Substitutions in a nanobody designed against a gamma-glutamylcyclotransferase family protein

The target is a gamma-glutamylcyclotransferase family protein from an Alphaproteobacteria bacterium.

Target sequence: MHNIFVYGTLKRGYPNFDTGMGGTAFVGAYRTVELYPLVIGGPWLSPNLIDEPGVGHQVTGEIFTATDEAVEFLDHFEMTHIAIGYRRVERSFEALDGDTVTTAWVYVRDRENIDGAIEELTDTYPLDQRYIIPSKRPKT

Starting nanobody (both chains are numbered sequentially): DVQLQESGGGLVQAGGSLRLSCAASGSISDFEVVGWWRQAPGKEREFVARILNEELIHLADSVKGRFTISIDSAENTLALQMNRLKPEDTAVYYCFASDDDKYWGQGTQVTVSS

Nothing was measured; every structure and every effect on binding is a computed prediction.

In the first trial, F31->Y/L52->M is modeled and the complex is essentially unaffected. Neither ring at CDR1 position 31 touches the target steadily. In CDR2, methionine keeps leucine's packing on target F73 and H76 and also reaches F77, without evident benefit. The starting design remains the best so far.

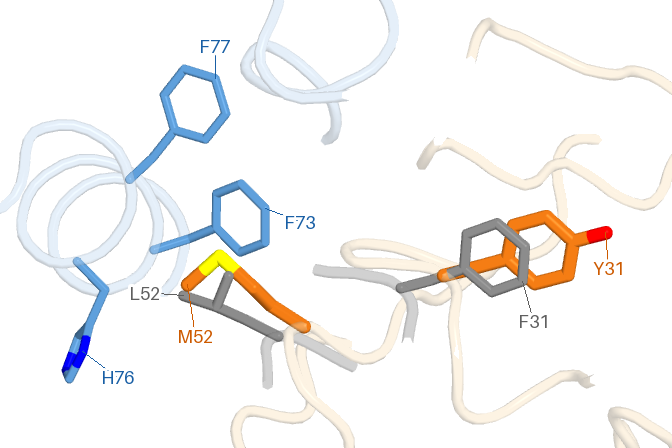
L52->M and F31->Y near target F73, H76 and F77, with old side chains gray, new ones orange and target residues blue. The close-ups each come from a single predicted structure, whose polar contacts are dashed; the text follows the consensus of the predictions, so the two can differ.

The predicted binding call for R50->D/L56->T/S98->H is a large loss, and the variant cannot be placed reliably. Previously, R50 in CDR2 hydrogen-bonds to the backbone of target T19, G20 and G22, L56 lies against target E72, F73 and H76, and S98 in CDR3 hydrogen-bonds to T19. A short, acidic aspartate cannot donate arginine's hydrogen bonds, which may contribute.

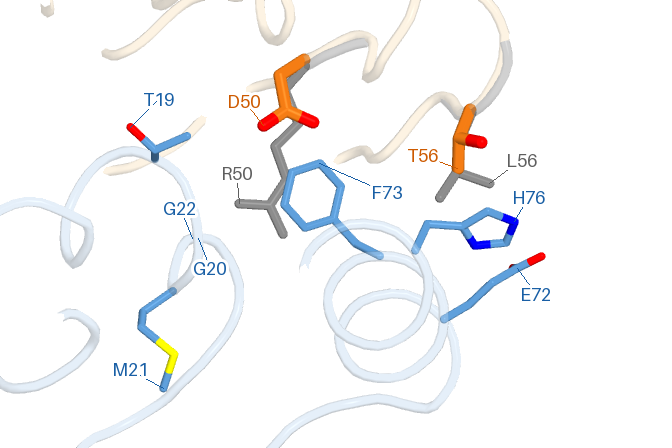
R50->D and L56->T, overlaid on the earlier pose, with target T19, G20, G22, F73 and H76.

When R50->V/H58->W/S98->Q is introduced, predicted binding is greatly weakened, again with no dependable pose. Valine offers no side-chain donors to the target backbone, and tryptophan adds bulk where binder H58 rested on target E69 and A70. Both trials that remove R50 also change S98, so arginine's importance remains an inference.

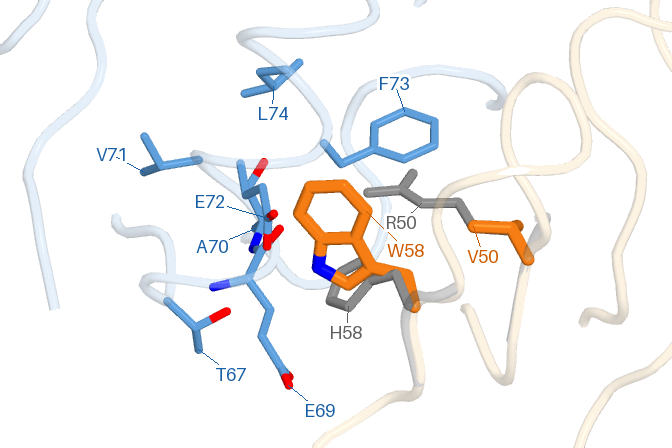
H58->W and R50->V, overlaid on the earlier pose, with target E69, A70 and F73.

When the CDR2 set N53->S/E54->G/H58->N is modeled, the complex is destabilized and its arrangement becomes uncertain. Of the original residues, only H58 contacts the target consistently. The smaller, polar asparagine may cover target E69 and A70 less well, or glycine may loosen the loop.

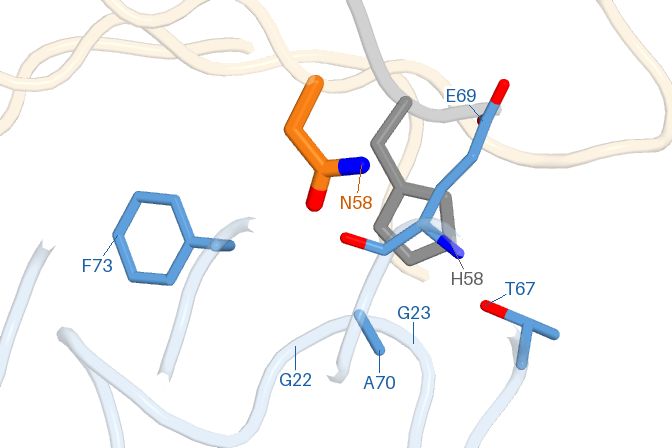
H58->N with target E69, A70 and F73.

For F31->Y/S98->P, the predicted call is a large gain. Proline gives up the hydrogen bond to target T19, but its backbone bonds to target S135, on which Y31 now packs. Binder V33 also reaches target F77. The same tyrosine made no steady contact in the first trial, so the rigid proline may shape CDR3 in a way that lets both loops engage S135. This variant becomes the best design so far.

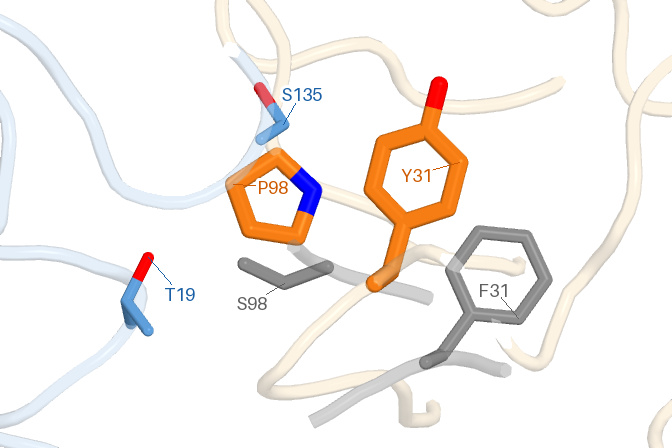
S98->P and F31->Y with target T19 and S135.

Introducing D30->K/D99->S leaves predicted binding essentially unchanged. Binder D30 had packed on target K139, and D99 had formed a salt bridge with target K136; their replacements only graze this region. These charge pairings appear dispensable, perhaps because water competes for them. The pair is not kept.

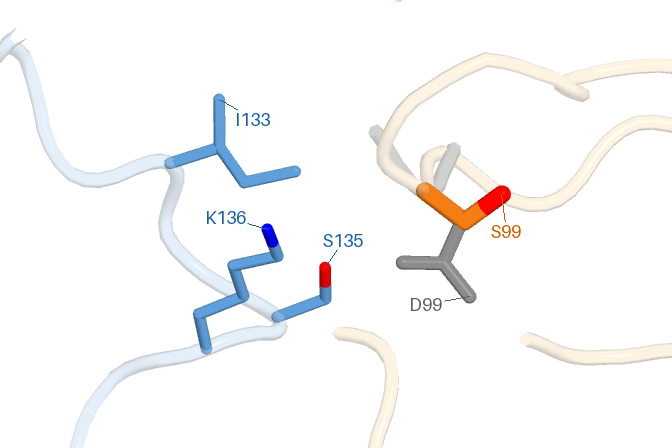
D99->S with target I133, S135 and K136.

Modeling V33->Q/L52->V strongly destabilizes the complex. Glutamine in CDR1 gains a hydrogen bond to the backbone of target T19 but loses valine's contact with F77, while the shorter V52 retains F73 and drops H76 and F77. Binder Y31 and E32 also lose their packing on target S135 and F77. Even with a further new hydrogen bond, from binder N53 to target H76, polar contacts seem a poor exchange for covering this aromatic helix face.

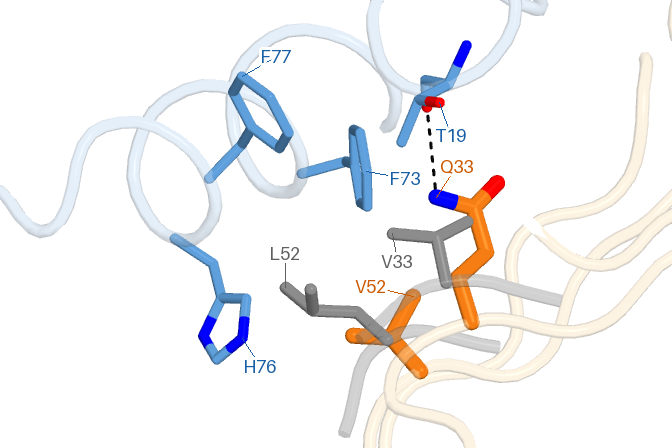
V33->Q and L52->V with target T19, F73, H76 and F77.

The computed call for D30->G/L52->F/D99->Y is a loss. Phenylalanine meets the same target residues as leucine, F73, H76 and F77, while G30 and Y99 make only glancing contacts. Losing the two aspartates was tolerated earlier, so the contacts do not explain the result; a rigid ring at 52 or a flexible glycine at 30 might.

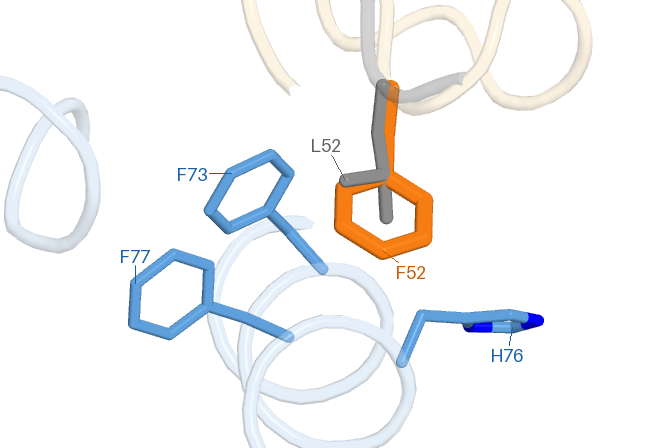
L52->F with target F73, H76 and F77.

When H58->Q/F96->W is introduced, predicted binding falls sharply. Glutamine keeps target E69 but loses A70. In CDR3, tryptophan packs on target D18 and T19 as phenylalanine did. So small a change in contacts hardly accounts for the drop, although the larger ring may fit poorly.

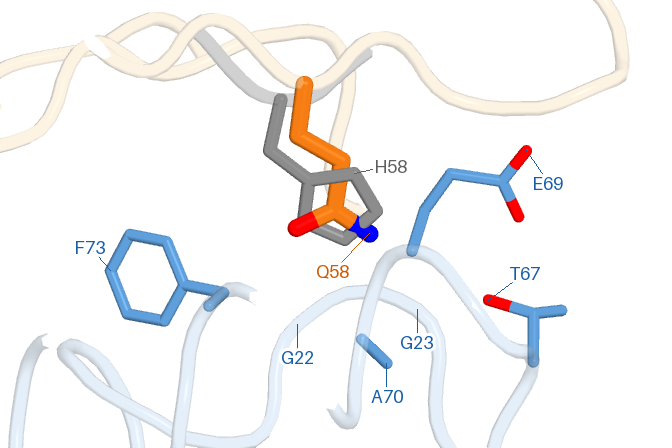
H58->Q with target E69, A70 and F73.

With Y31->F/N53->S modeled, the complex is destabilized. Position 31 lets go of target S135, and binder E32, V33 and L52 all lose target F77. Position 53 has no steady contact in either form, so the tyrosine may help seat CDR1, though an indirect effect of serine is possible.

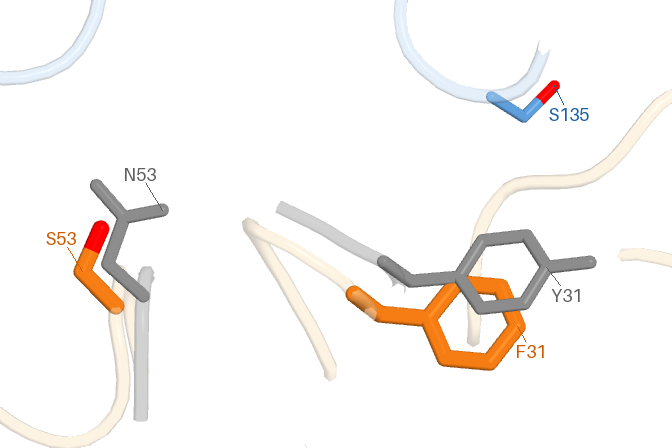
Y31->F and N53->S with target S135.

The call for E32->Q/L56->G/H58->R is a large predicted loss, with no trustworthy placement of the binder. Glycine removes the side chain that covered target E72, F73 and H76, a plausible cost. Arginine could in principle pair with target E69, and glutamine resembles the glutamate that lay on target F77 and P134, but neither can be judged separately.

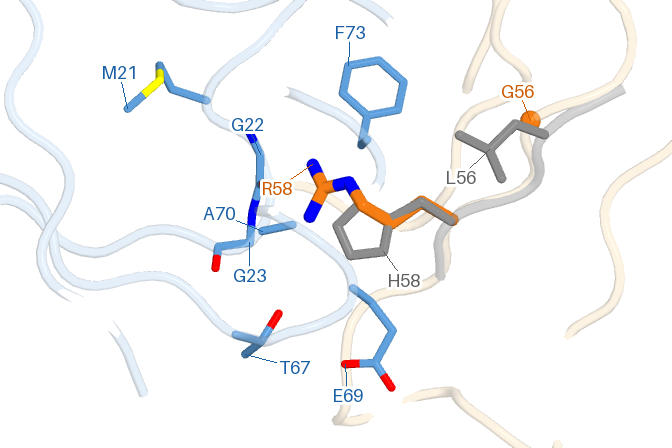
H58->R and L56->G, overlaid on the earlier pose, with target E69, A70 and F73.

When H58->L/K102->V is introduced, predicted binding stays about the same. Leucine retains target E69 and A70 and adds F73, and binder D61 no longer sits close to the like-charged E69. Position 102 in CDR3 only brushes the target before and after. Position 58 thus appears to accept an aliphatic side chain, but the pair is not carried forward.

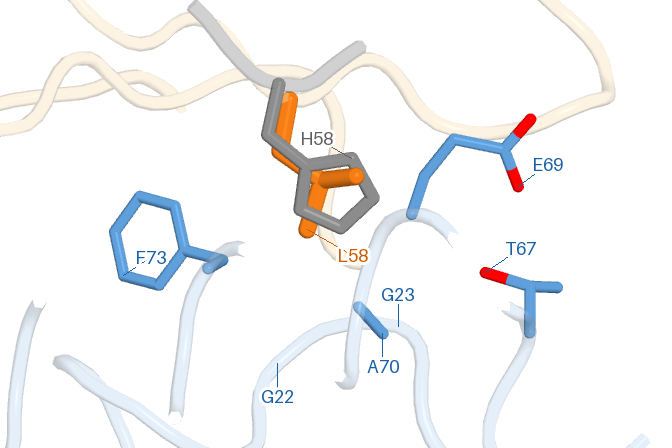
H58->L with target E69, A70 and F73.

When L52->M/H58->I/Y103->R is modeled, the complex is stabilized. Methionine preserves the contacts at 52, and isoleucine trades target A70 for F73. In CDR3, R103 hydrogen-bonds to the backbone of target P15, whereas tyrosine had no steady partner. Binder D100 gains packing on target K136, although E32 and V33 lose F77 and R50 loses its bond to T19. The new backbone bond and the nonpolar contact with F73 are plausible contributors, and all three substitutions enter the best design so far.

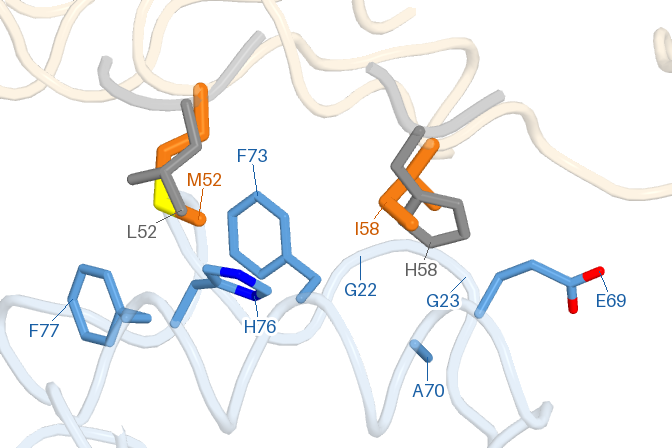
H58->I and L52->M with target E69, A70, F73, H76 and F77.

For L56->I/I58->N/R103->Y, the computed call is a large loss. I56 keeps only target H76, giving up E72 and F73; N58 makes little contact; and Y103 forfeits the bond to target P15. Binder R50 regains its bond to target T19, but reduced coverage of F73 and the lost P15 bond probably outweigh it.

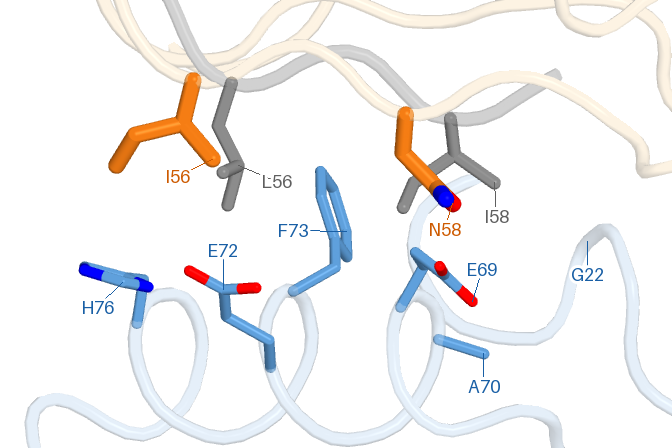
I58->N and L56->I with target E69, E72, F73 and H76.

Introducing Y31->F/F96->Q/P98->I greatly weakens predicted binding and leaves the pose unresolved. The set removes the ring lying on target D18 and T19 and alters both residues that engaged target S135. Lost aromatic packing and a less constrained CDR3 could each contribute.

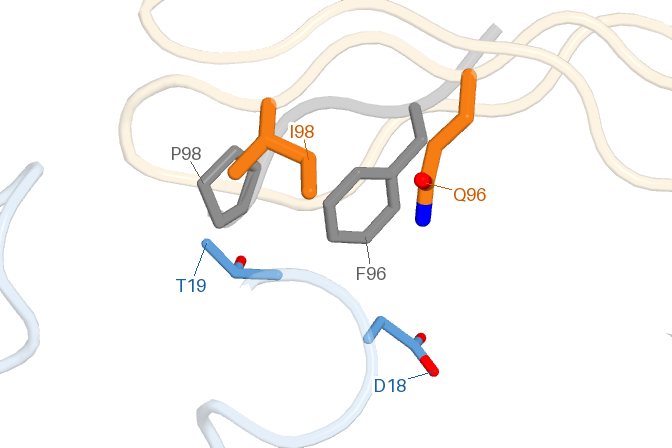
P98->I and F96->Q with target D18 and T19.

Modeling M52->L/I58->L/F96->Y stabilizes the complex. Tyrosine keeps the ring's packing on target D18 and T19 and adds a hydrogen bond to T19. L58 covers target A70 as well as E69 and F73, L52 keeps methionine's contacts, and binder E32 and V33 return to target F77. Adding a polar contact while preserving nonpolar packing may explain the gain. This becomes the best design so far.

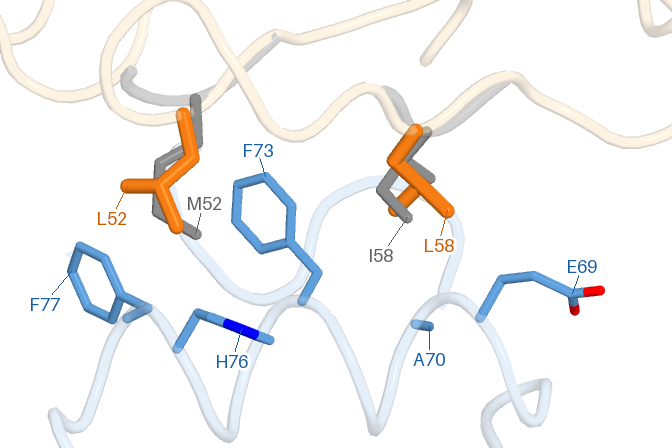
M52->L and I58->L with target E69, A70, F73, H76 and F77.

The predicted call for Y31->F/E32->L/L58->H is a loss. F31 still packs on target S135, and L32 on F77 and P134, while histidine loses F73. That contact may matter, but histidine and leucine fared similarly in an earlier background, so the CDR1 substitutions may share the cost.

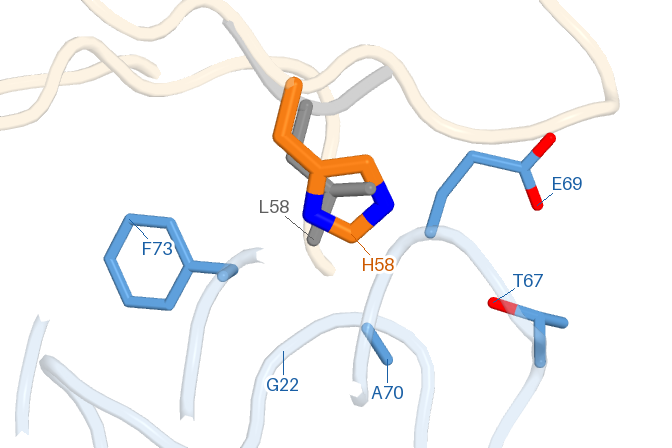
L58->H with target E69, A70 and F73.

The best design overall comes from the sixteenth trial and carries F31->Y/H58->L/F96->Y/S98->P/Y103->R relative to the start. It is predicted to bind far better, with a confidently modeled interface.

Final sequence: DVQLQESGGGLVQAGGSLRLSCAASGSISDYEVVGWWRQAPGKEREFVARILNEELILLADSVKGRFTISIDSAENTLALQMNRLKPEDTAVYYCYAPDDDKRWGQGTQVTVSS

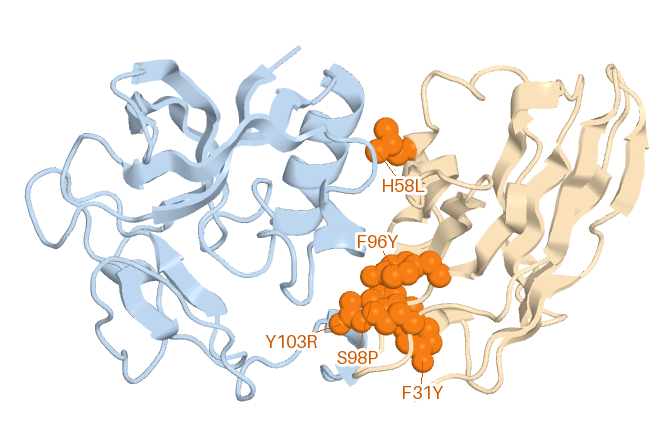
The final complex, with the target pale blue, the binder pale orange and side chains that differ from the start as orange spheres.

The predictions favor aliphatic coverage of the target helix bearing A70, F73, H76 and F77, supplied by binder V33, leucine or methionine at 52, L56, and leucine or isoleucine at 58. They favor arginines at binder positions 50 and 103, bonding to the target backbone at T19, G20 and G22 and at P15, respectively. Binder Y96 suits target D18 and T19 by combining a ring with a hydrogen bond, and Y31 with P98 engages target S135. Framework W37, F47 and W104 pack around target D18, G22 and G23, and K64 pairs with target E69, though none was varied. The aspartates at binder positions 30 and 99 appear less important.

Because substitutions were always combined, individual assignments remain tentative. The predictions disfavor replacing R50, shortening the side chains at 52 or 56, placing glutamine at 33, placing asparagine, glutamine, arginine or tryptophan at 58, using tryptophan or glutamine at 96, and giving up the pairing of Y31 and P98.